# Side-chain swaps in a minibinder against a DUF721 protein

Target, a DUF721 domain-containing protein from Comamonadaceae: MHSRRHIAISLEQAAHTSPMLSSLVKQAQDANARLKCIAPLLPPGLRPHVQPGPLEGDVWCLIVKNSAAASKLRHLLPGLEAHLRNKGWNVNRIQIKILNASPWQSPM

Starting binder, 76 residues with three helices: SNLSEEELAMILAFFGDVVFQYTKKIRARLAAEGESIKPGEFEELKSLRARFEASEDLEERLRLVMRMYEIIKKYQ

Computed backbone of the complex, before any changes:
């Protein structure tokens, strides 16, 4: 049995039991669709370091693994924002956040 | 609902990030109130996070992130 279909069914079943989780699943799917939309505009070396993040109002978060990736991505943001809006996405601004290795192990 | 393996992996990574950030926000709120996540639950969250980050099995990753979510939503 292909595990992909089992996992998709399990995810949908879990979302059915929780309105909060259903909202998070939909937000995750939307963020992934936005990333797919801009992926052709990302340099190949940058693409593996970029992950989709949440949408807070009309500000979309992109998560990067390190400050070097953040610096490169920041120069691209005006073009990425324009591309998303041209394709019909409601995005006023992209905000970059750097992913920490673990929030539990980071200095307080 | 016919998601590819790549799409499922990305959704689960997004879920992990959202749950981790939500946990951080809740810990900050509790600390401001002089409170904390119960020590046993916090140790479980740390263990779940470590296992989630180490796992490449999508079924296991889903189970782990769902458990982390169930724990933390009690504090919302």
């Amino acid at each position: 049995m292909h595990s992909r279909r089992h996992i998709a069914i399990s995810l949908e079943q879990a979302a059915h039991t929780s309105p909060m989780l259903s909202s998070l699943v939909k937000q995750a799917q939307d963020a992934n669709a936005r990333l797919k939309c801009i992926a052709p505009l990302l340099p190949p070396g940058l693409r593996p370091h970029v992950q989709p993040g949440p949408l807070e109002g009309d500000v979309w978060c992109l998560i990067v693994k390190n400050s070097a990736a953040a610096s490169k991505l920041r120069h691209l943001l005006p073009g990425l924002e324009a591309h998303l809006r041209n394709k019909g996405w409601n995005v006023n601004r992209i905000q970059i956040k750097i992913l920490n290795a673990s929030p539990w192990q980071s200095p307080m | 609902s016919n998601l590819s393996e790549e799409e499922l992996a990305m959704i689960l990574a997004f879920f992990g990030d959202v749950v981790f950030q939500y946990t951080k926000k809740i810990r900050a709120r509790l600390a401001a109130e002089g409170e904390s996540i119960k020590p046993g639950e916090f140790e479980e969250l740390k263990s779940l996070r470590a296992r989630f980050e180490a796992s490449e099995d999508l079924e296991e990753r889903l189970r782990l992130v769902m458990r982390m979510y169930e724990i933390i939503k009690k504090y919302q």

The site on the target included a helical stretch from Ile7 to Asn32, strands bearing Pro54, Glu56, Ile63 and Lys97, and a C-terminal loop around Trp104. All structures and binding effects described here came from computation, not measurement. Each round changed the parent sequence, meaning the best binder up to that point, and was judged against it.

## Round 1: Lys24Gly

Lys24Gly removed a long, charged side chain from binder helix 1. The starting binder had no reliable placement on the target, so the lysine's contacts were unknown.

The predicted affinity improved, and the swap was kept. Gly24 only grazed target Pro103 and Trp104, suggesting that the benefit lay in removing lysine's bulk or charge.

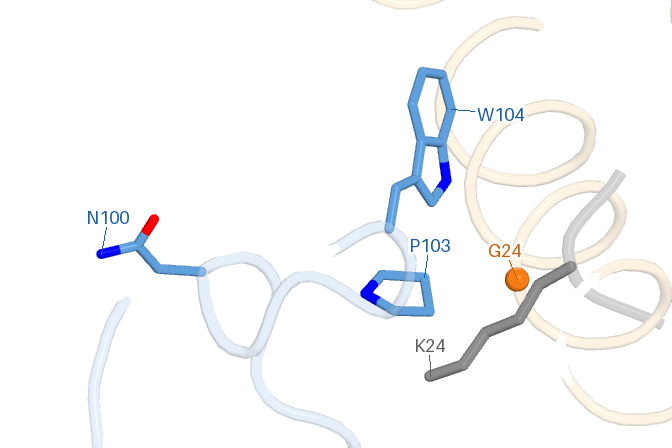
Lys24Gly beside target Pro103 and Trp104, with the old side chain gray, the new residue orange and the target's residues blue. Throughout, dashed lines are the polar contacts of just the one model drawn; the discussion ignores those that don't recur across predictions.

## Round 2: Phe14Gln and Leu58Trp

Phe14Gln replaced a helix 1 ring lying against target Gln27, Ala28, Ala31 and Pro52 through Pro54. Leu58Trp enlarged a helix 3 residue touching target Ile7.

Calculations indicated that the pair strongly disfavored complex formation, and both were dropped. The variant could not be placed reliably. Lost aromatic packing, crowding by tryptophan or both could have been responsible.

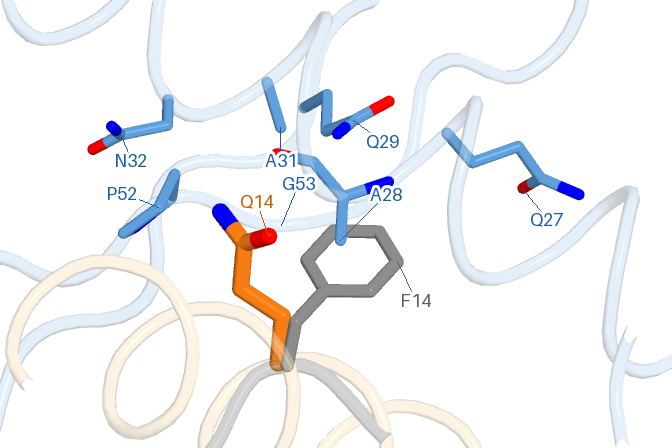
Phe14Gln, laid onto the parent's pose, near target Gln27, Ala28, Ala31 and Pro52.

## Round 3: Phe20Ala and Tyr69Leu

Phe20Ala trimmed a helix 1 residue whose backbone hydrogen-bonded to target Trp104. Tyr69Leu replaced a helix 3 ring resting on target Met20.

With these swaps in place, the binder was predicted to outperform the parent sequence, and both were kept. Ala20 met target Pro103, and Leu69 met target Leu24. Binder Val19 gained target Trp104, while binder Phe15 lost target Leu21. Smaller nonpolar side chains may have fitted more easily, though neither swap was tested alone.

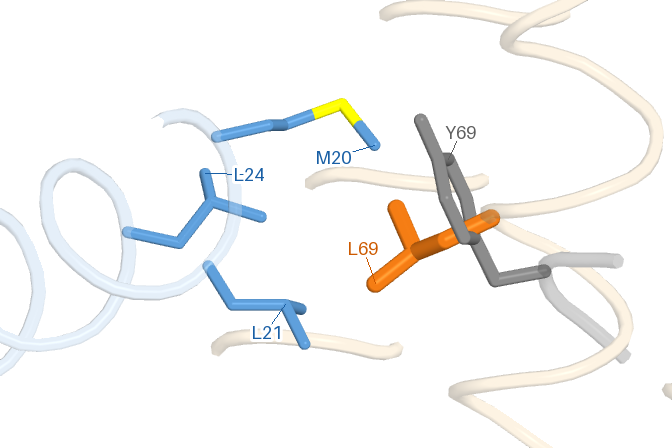
Tyr69Leu beside target Met20, Leu21 and Leu24.

## Round 4: Phe42His and Leu69Phe

Phe42His changed a helix 2 residue with no consistent target contact, and Leu69Phe enlarged the side chain on target Leu24.

Next to the parent sequence, the variant was expected to bind about equally well, so neither swap was kept. His42 reached target Trp104, Phe69 stayed on target Leu24, and binder Phe15 regained target Leu21. Position 69 apparently had room for a ring after all.

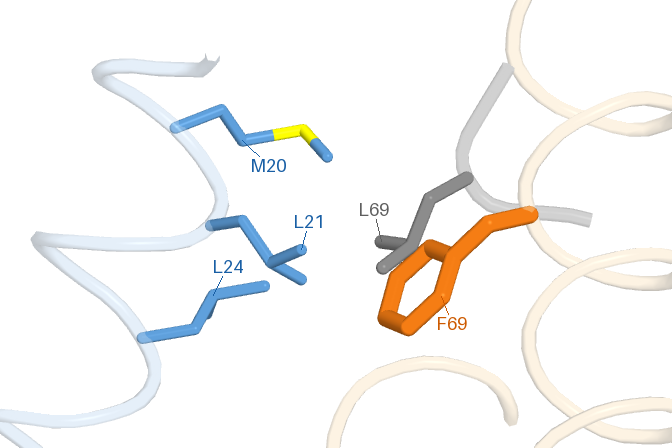
Leu69Phe beside target Met20, Leu21 and Leu24.

## Round 5: Leu62Pro

Leu62Pro replaced a helix 3 leucine that lay against target Leu11.

In modelled binding, the variant was far inferior to the parent sequence and was discarded. Pro62 made no lasting target contact. Proline lacks the backbone hydrogen-bond donor that a helix relies on, so it probably distorted helix 3 as well as removing nonpolar packing.

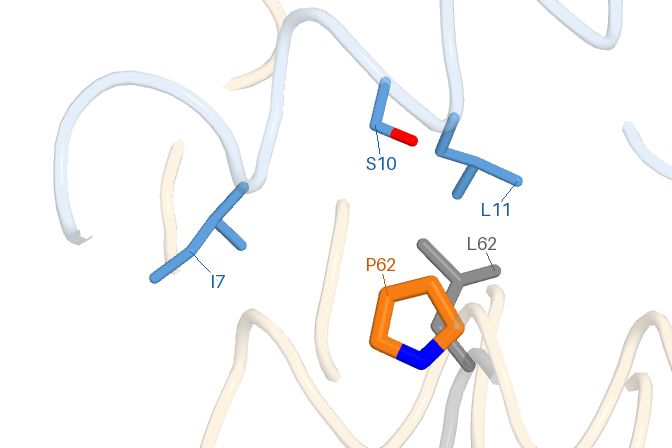
Leu62Pro near target Ile7, Ser10 and Leu11.

## Round 6: Leu8Val

Leu8Val shortened a helix 1 side chain touching target Arg4, Ile7 and Ala8.

The computed binding verdict was favorable, and the swap was carried forward. Val8 sat against target Ala8 and Leu11. Binder Ile11, Phe15 and Leu62 gained target Val25, Leu21 and Ile7, respectively, while binder Ala20 lost target Pro103. A side chain branched close to the backbone may have let the helices settle together more snugly.

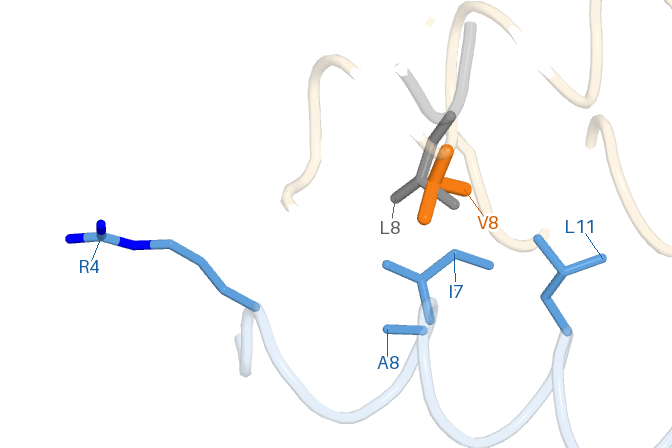
Leu8Val near target Arg4, Ile7, Ala8 and Leu11.

## Round 7: Leu3Phe and Gln21Ile

Leu3Phe enlarged a loop residue that only brushed target Ala8, Leu11, Glu12 and Gln29. Gln21Ile replaced a helix 1 residue that touched target Pro54 and hydrogen-bonded to target Glu56.

The pair's predicted affinity was classed as improved, and both swaps stayed. Phe3 rested on target Leu11, Glu12 and Val25, and Ile21 on target Pro54, Ile63 and Lys97. Binder Glu7 gained a hydrogen bond to target Gln29, and binder Phe14 gained target Pro52. Added nonpolar packing, from either swap or both, plausibly outweighed the lost hydrogen bond.

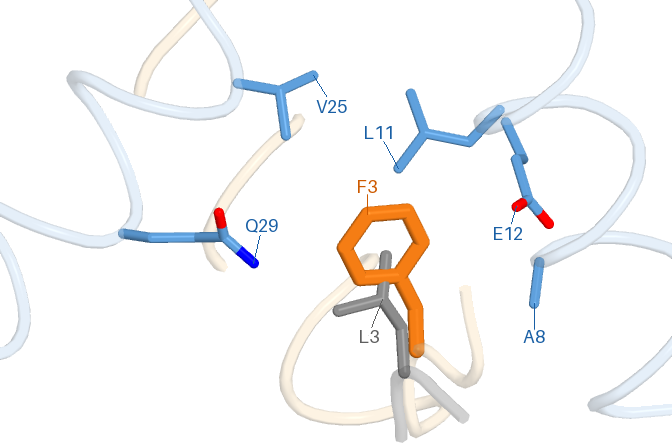
Leu3Phe near target Leu11, Glu12 and Val25.

## Round 8: Val8Ile and Phe14Tyr

Val8Ile added a carbon to the residue touching target Ile7, Ala8 and Leu11. Phe14Tyr added a hydroxyl to the ring between target Ala28 and Pro52.

Calculations indicated that the pair was neutral toward complex formation, so the parent sequence stood. Ile8 kept valine's partners. Tyr14 hydrogen-bonded to target Gln27 but lost target Pro52 and Pro54, and binder Ile21 lost target Lys97. Gains and losses may have cancelled.

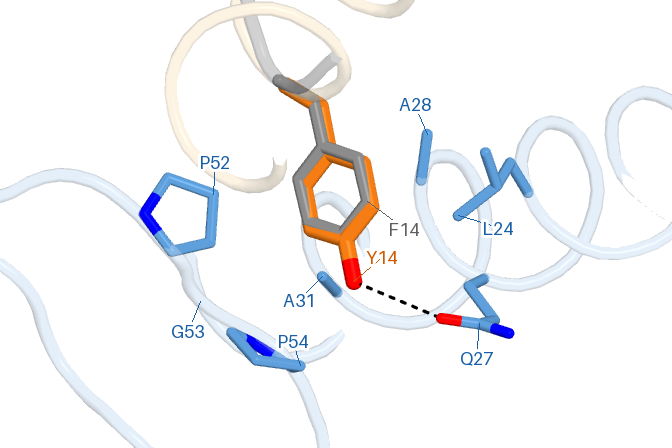
Phe14Tyr among target Gln27, Ala28, Pro52 and Pro54.

## Round 9: Ile21Arg

Ile21Arg put a positive charge where isoleucine touched target Pro54, Ile63 and Lys97.

With arginine in place, the binder was predicted to underperform the parent sequence, so isoleucine stayed. Arg21 lay near the like charge of target Lys97, and hydrogen bonds from binder Glu7 and Glu59 to target Gln29 and His6 disappeared. Repulsion and lost packing were the likely causes.

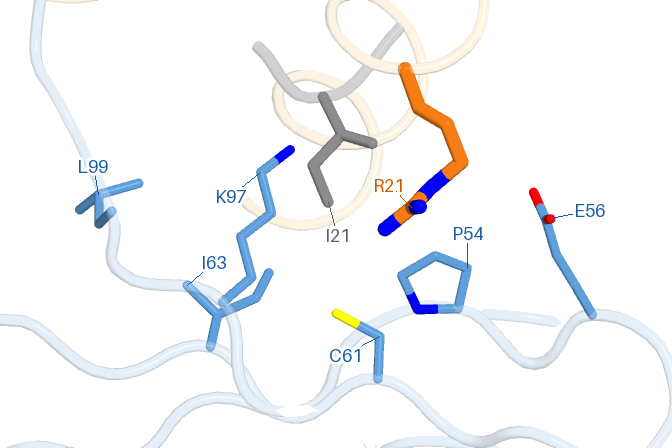
Ile21Arg near target Pro54, Glu56, Ile63 and Lys97.

## Round 10: Phe14Gln and Lys46Thr

Phe14Gln again replaced the ring between target Ala28 and Pro52, while Lys46Thr shortened a helix 2 residue lying on target Trp104.

Next to the parent sequence, this variant was expected to bind far worse and was rejected. Gln14 hydrogen-bonded to the backbone of target Ala28 but kept little of the ring's packing, and Thr46 scarcely reached target Trp104. A new salt bridge from binder Glu5 to target Arg4 did not compensate. Both Gln14 variants fared badly, which implicated the missing ring without isolating it.

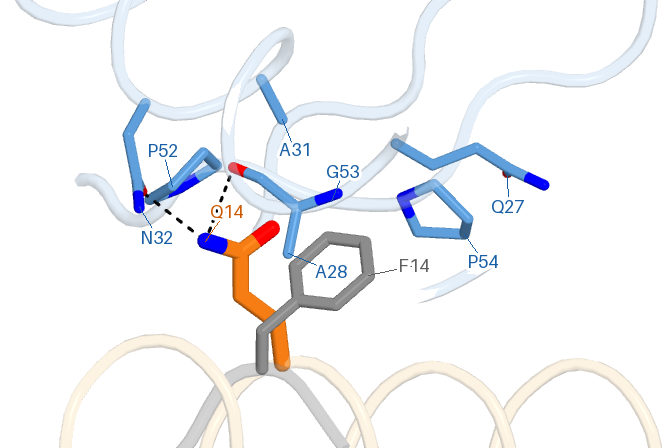
Phe14Gln among target Gln27, Ala28, Ala31 and Pro52.

## Round 11: Val18Ser

Val18Ser placed a small polar residue where helix 1 met target Leu24.

In modelled binding, the variant was on par with the parent sequence and was not adopted. Ser18 only skimmed target Leu24 and Pro54, but binder Tyr22 picked up that leucine and binder Leu69 gained target Met20, perhaps making up the difference.

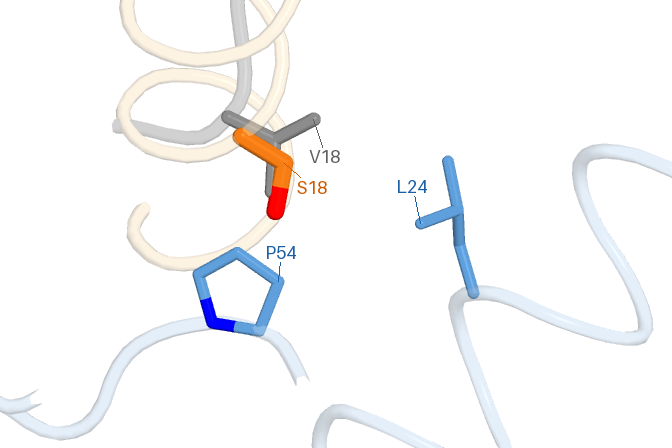
Val18Ser beside target Leu24 and Pro54.

## Round 12: Phe15Val

Phe15Val shrank a helix 1 residue contacting target Leu11, Leu21, Leu24 and Val25.

The predicted binding verdict was favorable, and the swap joined the parent sequence. Val15 touched only target Leu24, but binder Leu69 gained target Met20 and Leu21, and binder Gln76 reached the same methionine. Although hydrogen bonds to target Gln29 and Pro103 were lost, removing the ring may have let helix 3 close against the target.

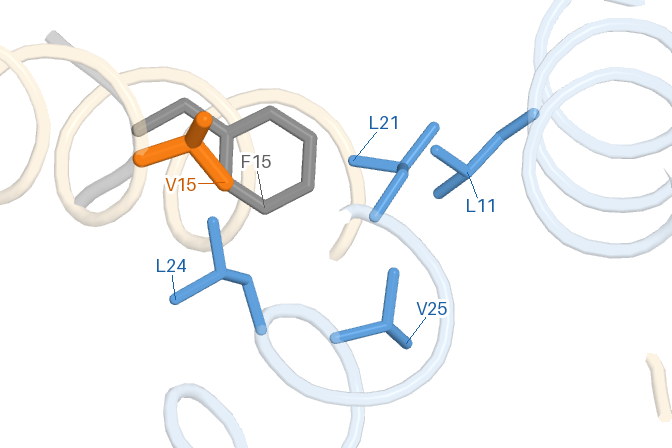
Phe15Val among target Leu11, Leu21, Leu24 and Val25.

## Round 13: Ala20Met

Ala20Met lengthened a residue that touched target Leu99 and Trp104 and hydrogen-bonded to the latter through its backbone.

Computed affinity was essentially unaltered, so alanine remained. Binder Met20 added target Pro103 but lacked the hydrogen bond, and binder Thr23 shifted from target Trp104 to Pro103. The target loop seemed to accommodate either side chain.

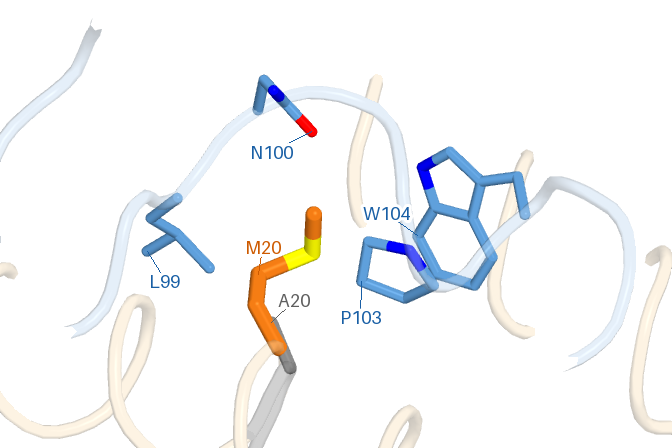
Ala20Met near target Leu99, Pro103 and Trp104.

## Round 14: Phe14Tyr

Phe14Tyr, now alone, modified the ring contacting target Gln27, Ala28, Ala31 and Pro52 through Pro54.

Calculations indicated little effect on complex formation, and phenylalanine stayed. Tyr14 hydrogen-bonded to target Gln27 and retained every partner except target Pro54. The ring apparently mattered more than the hydroxyl.

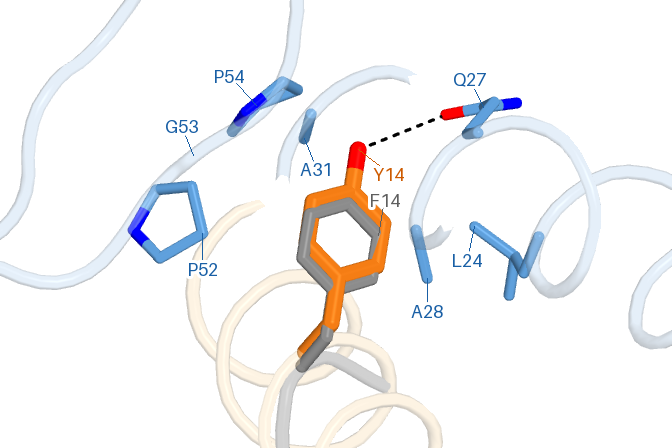
Phe14Tyr among target Gln27, Ala31, Gly53 and Pro54.

## Round 15: Val8Ile and Gly24Thr

Val8Ile enlarged the residue on target Ile7 and Leu11, and Gly24Thr added a side chain where glycine grazed target Trp104.

With both in place, the binder was predicted to match the parent sequence, and neither was kept. Ile8 added target Ala8, and Thr24 hydrogen-bonded to target Trp104. Binder Ile11 and Ile21 lost target Leu11 and Lys97, respectively, possibly offsetting those gains.

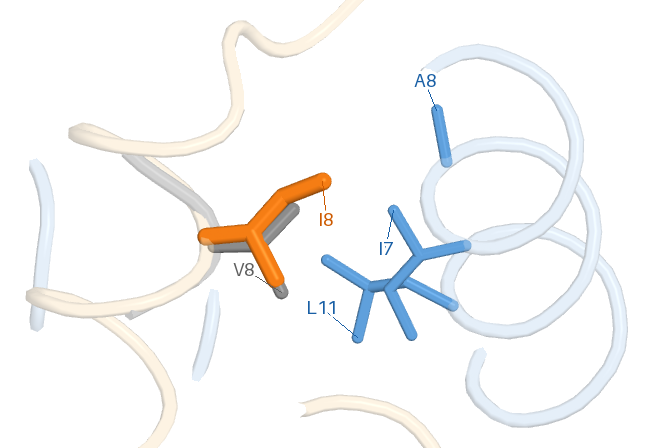
Val8Ile beside target Ile7, Ala8 and Leu11.

## Round 16: Phe42Arg

Phe42Arg replaced a helix 2 ring that by then rested on target Trp104.

Next to the parent sequence, the variant was expected to bind about equally well and was set aside. Arg42 touched target Pro107 instead, and binder Arg49 lost target Trp104. Since histidine had also been tolerated, position 42 probably contributed little.

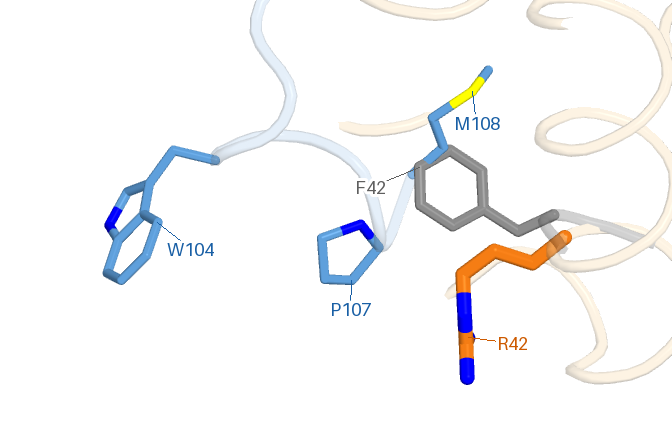
Phe42Arg near target Trp104, Pro107 and Met108.

## What this target wants from a binder

The best design came from round 12 and was predicted to bind far better than the start. It carried Leu3Phe, Leu8Val, Phe15Val, Phe20Ala, Gln21Ile, Lys24Gly and Tyr69Leu.

Final sequence: SNFSEEEVAMILAFVGDVVAIYTGKIRARLAAEGESIKPGEFEELKSLRARFEASEDLEERLRLVMRMLEIIKKYQ

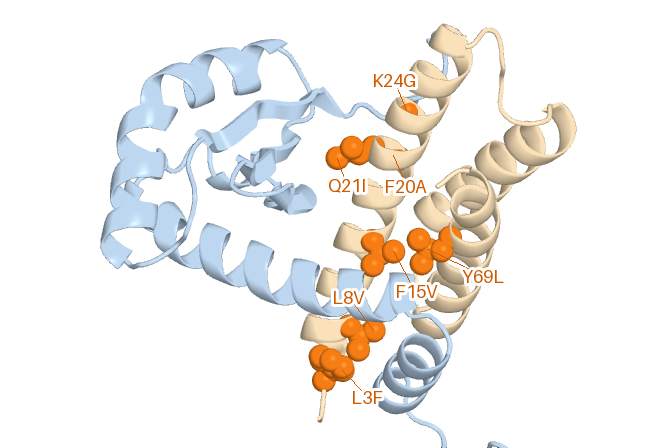
The final complex, with the target pale blue, the binder pale orange and side chains that differ from the start as orange spheres.

The predictions favor a largely nonpolar interface carried by binder helices 1 and 3. They favor an aromatic ring at position 14, between the target's helix and strand, and leucine at 62 against target Leu11. Isoleucine at 21 and phenylalanine at 3 were favored as a pair, and either leucine or phenylalanine at 69 covered target Leu24.

Larger side chains were not always preferred. The models favor valine or isoleucine at binder position 8, valine at 15, and a small uncharged residue at 24, while positions 18, 20 and 42 allowed some variety. They argue against proline within helix 3, a positive charge at 21 beside target Lys97, and probably glutamine at 14, where a new hydrogen bond appeared to be a poor substitute for the ring's packing.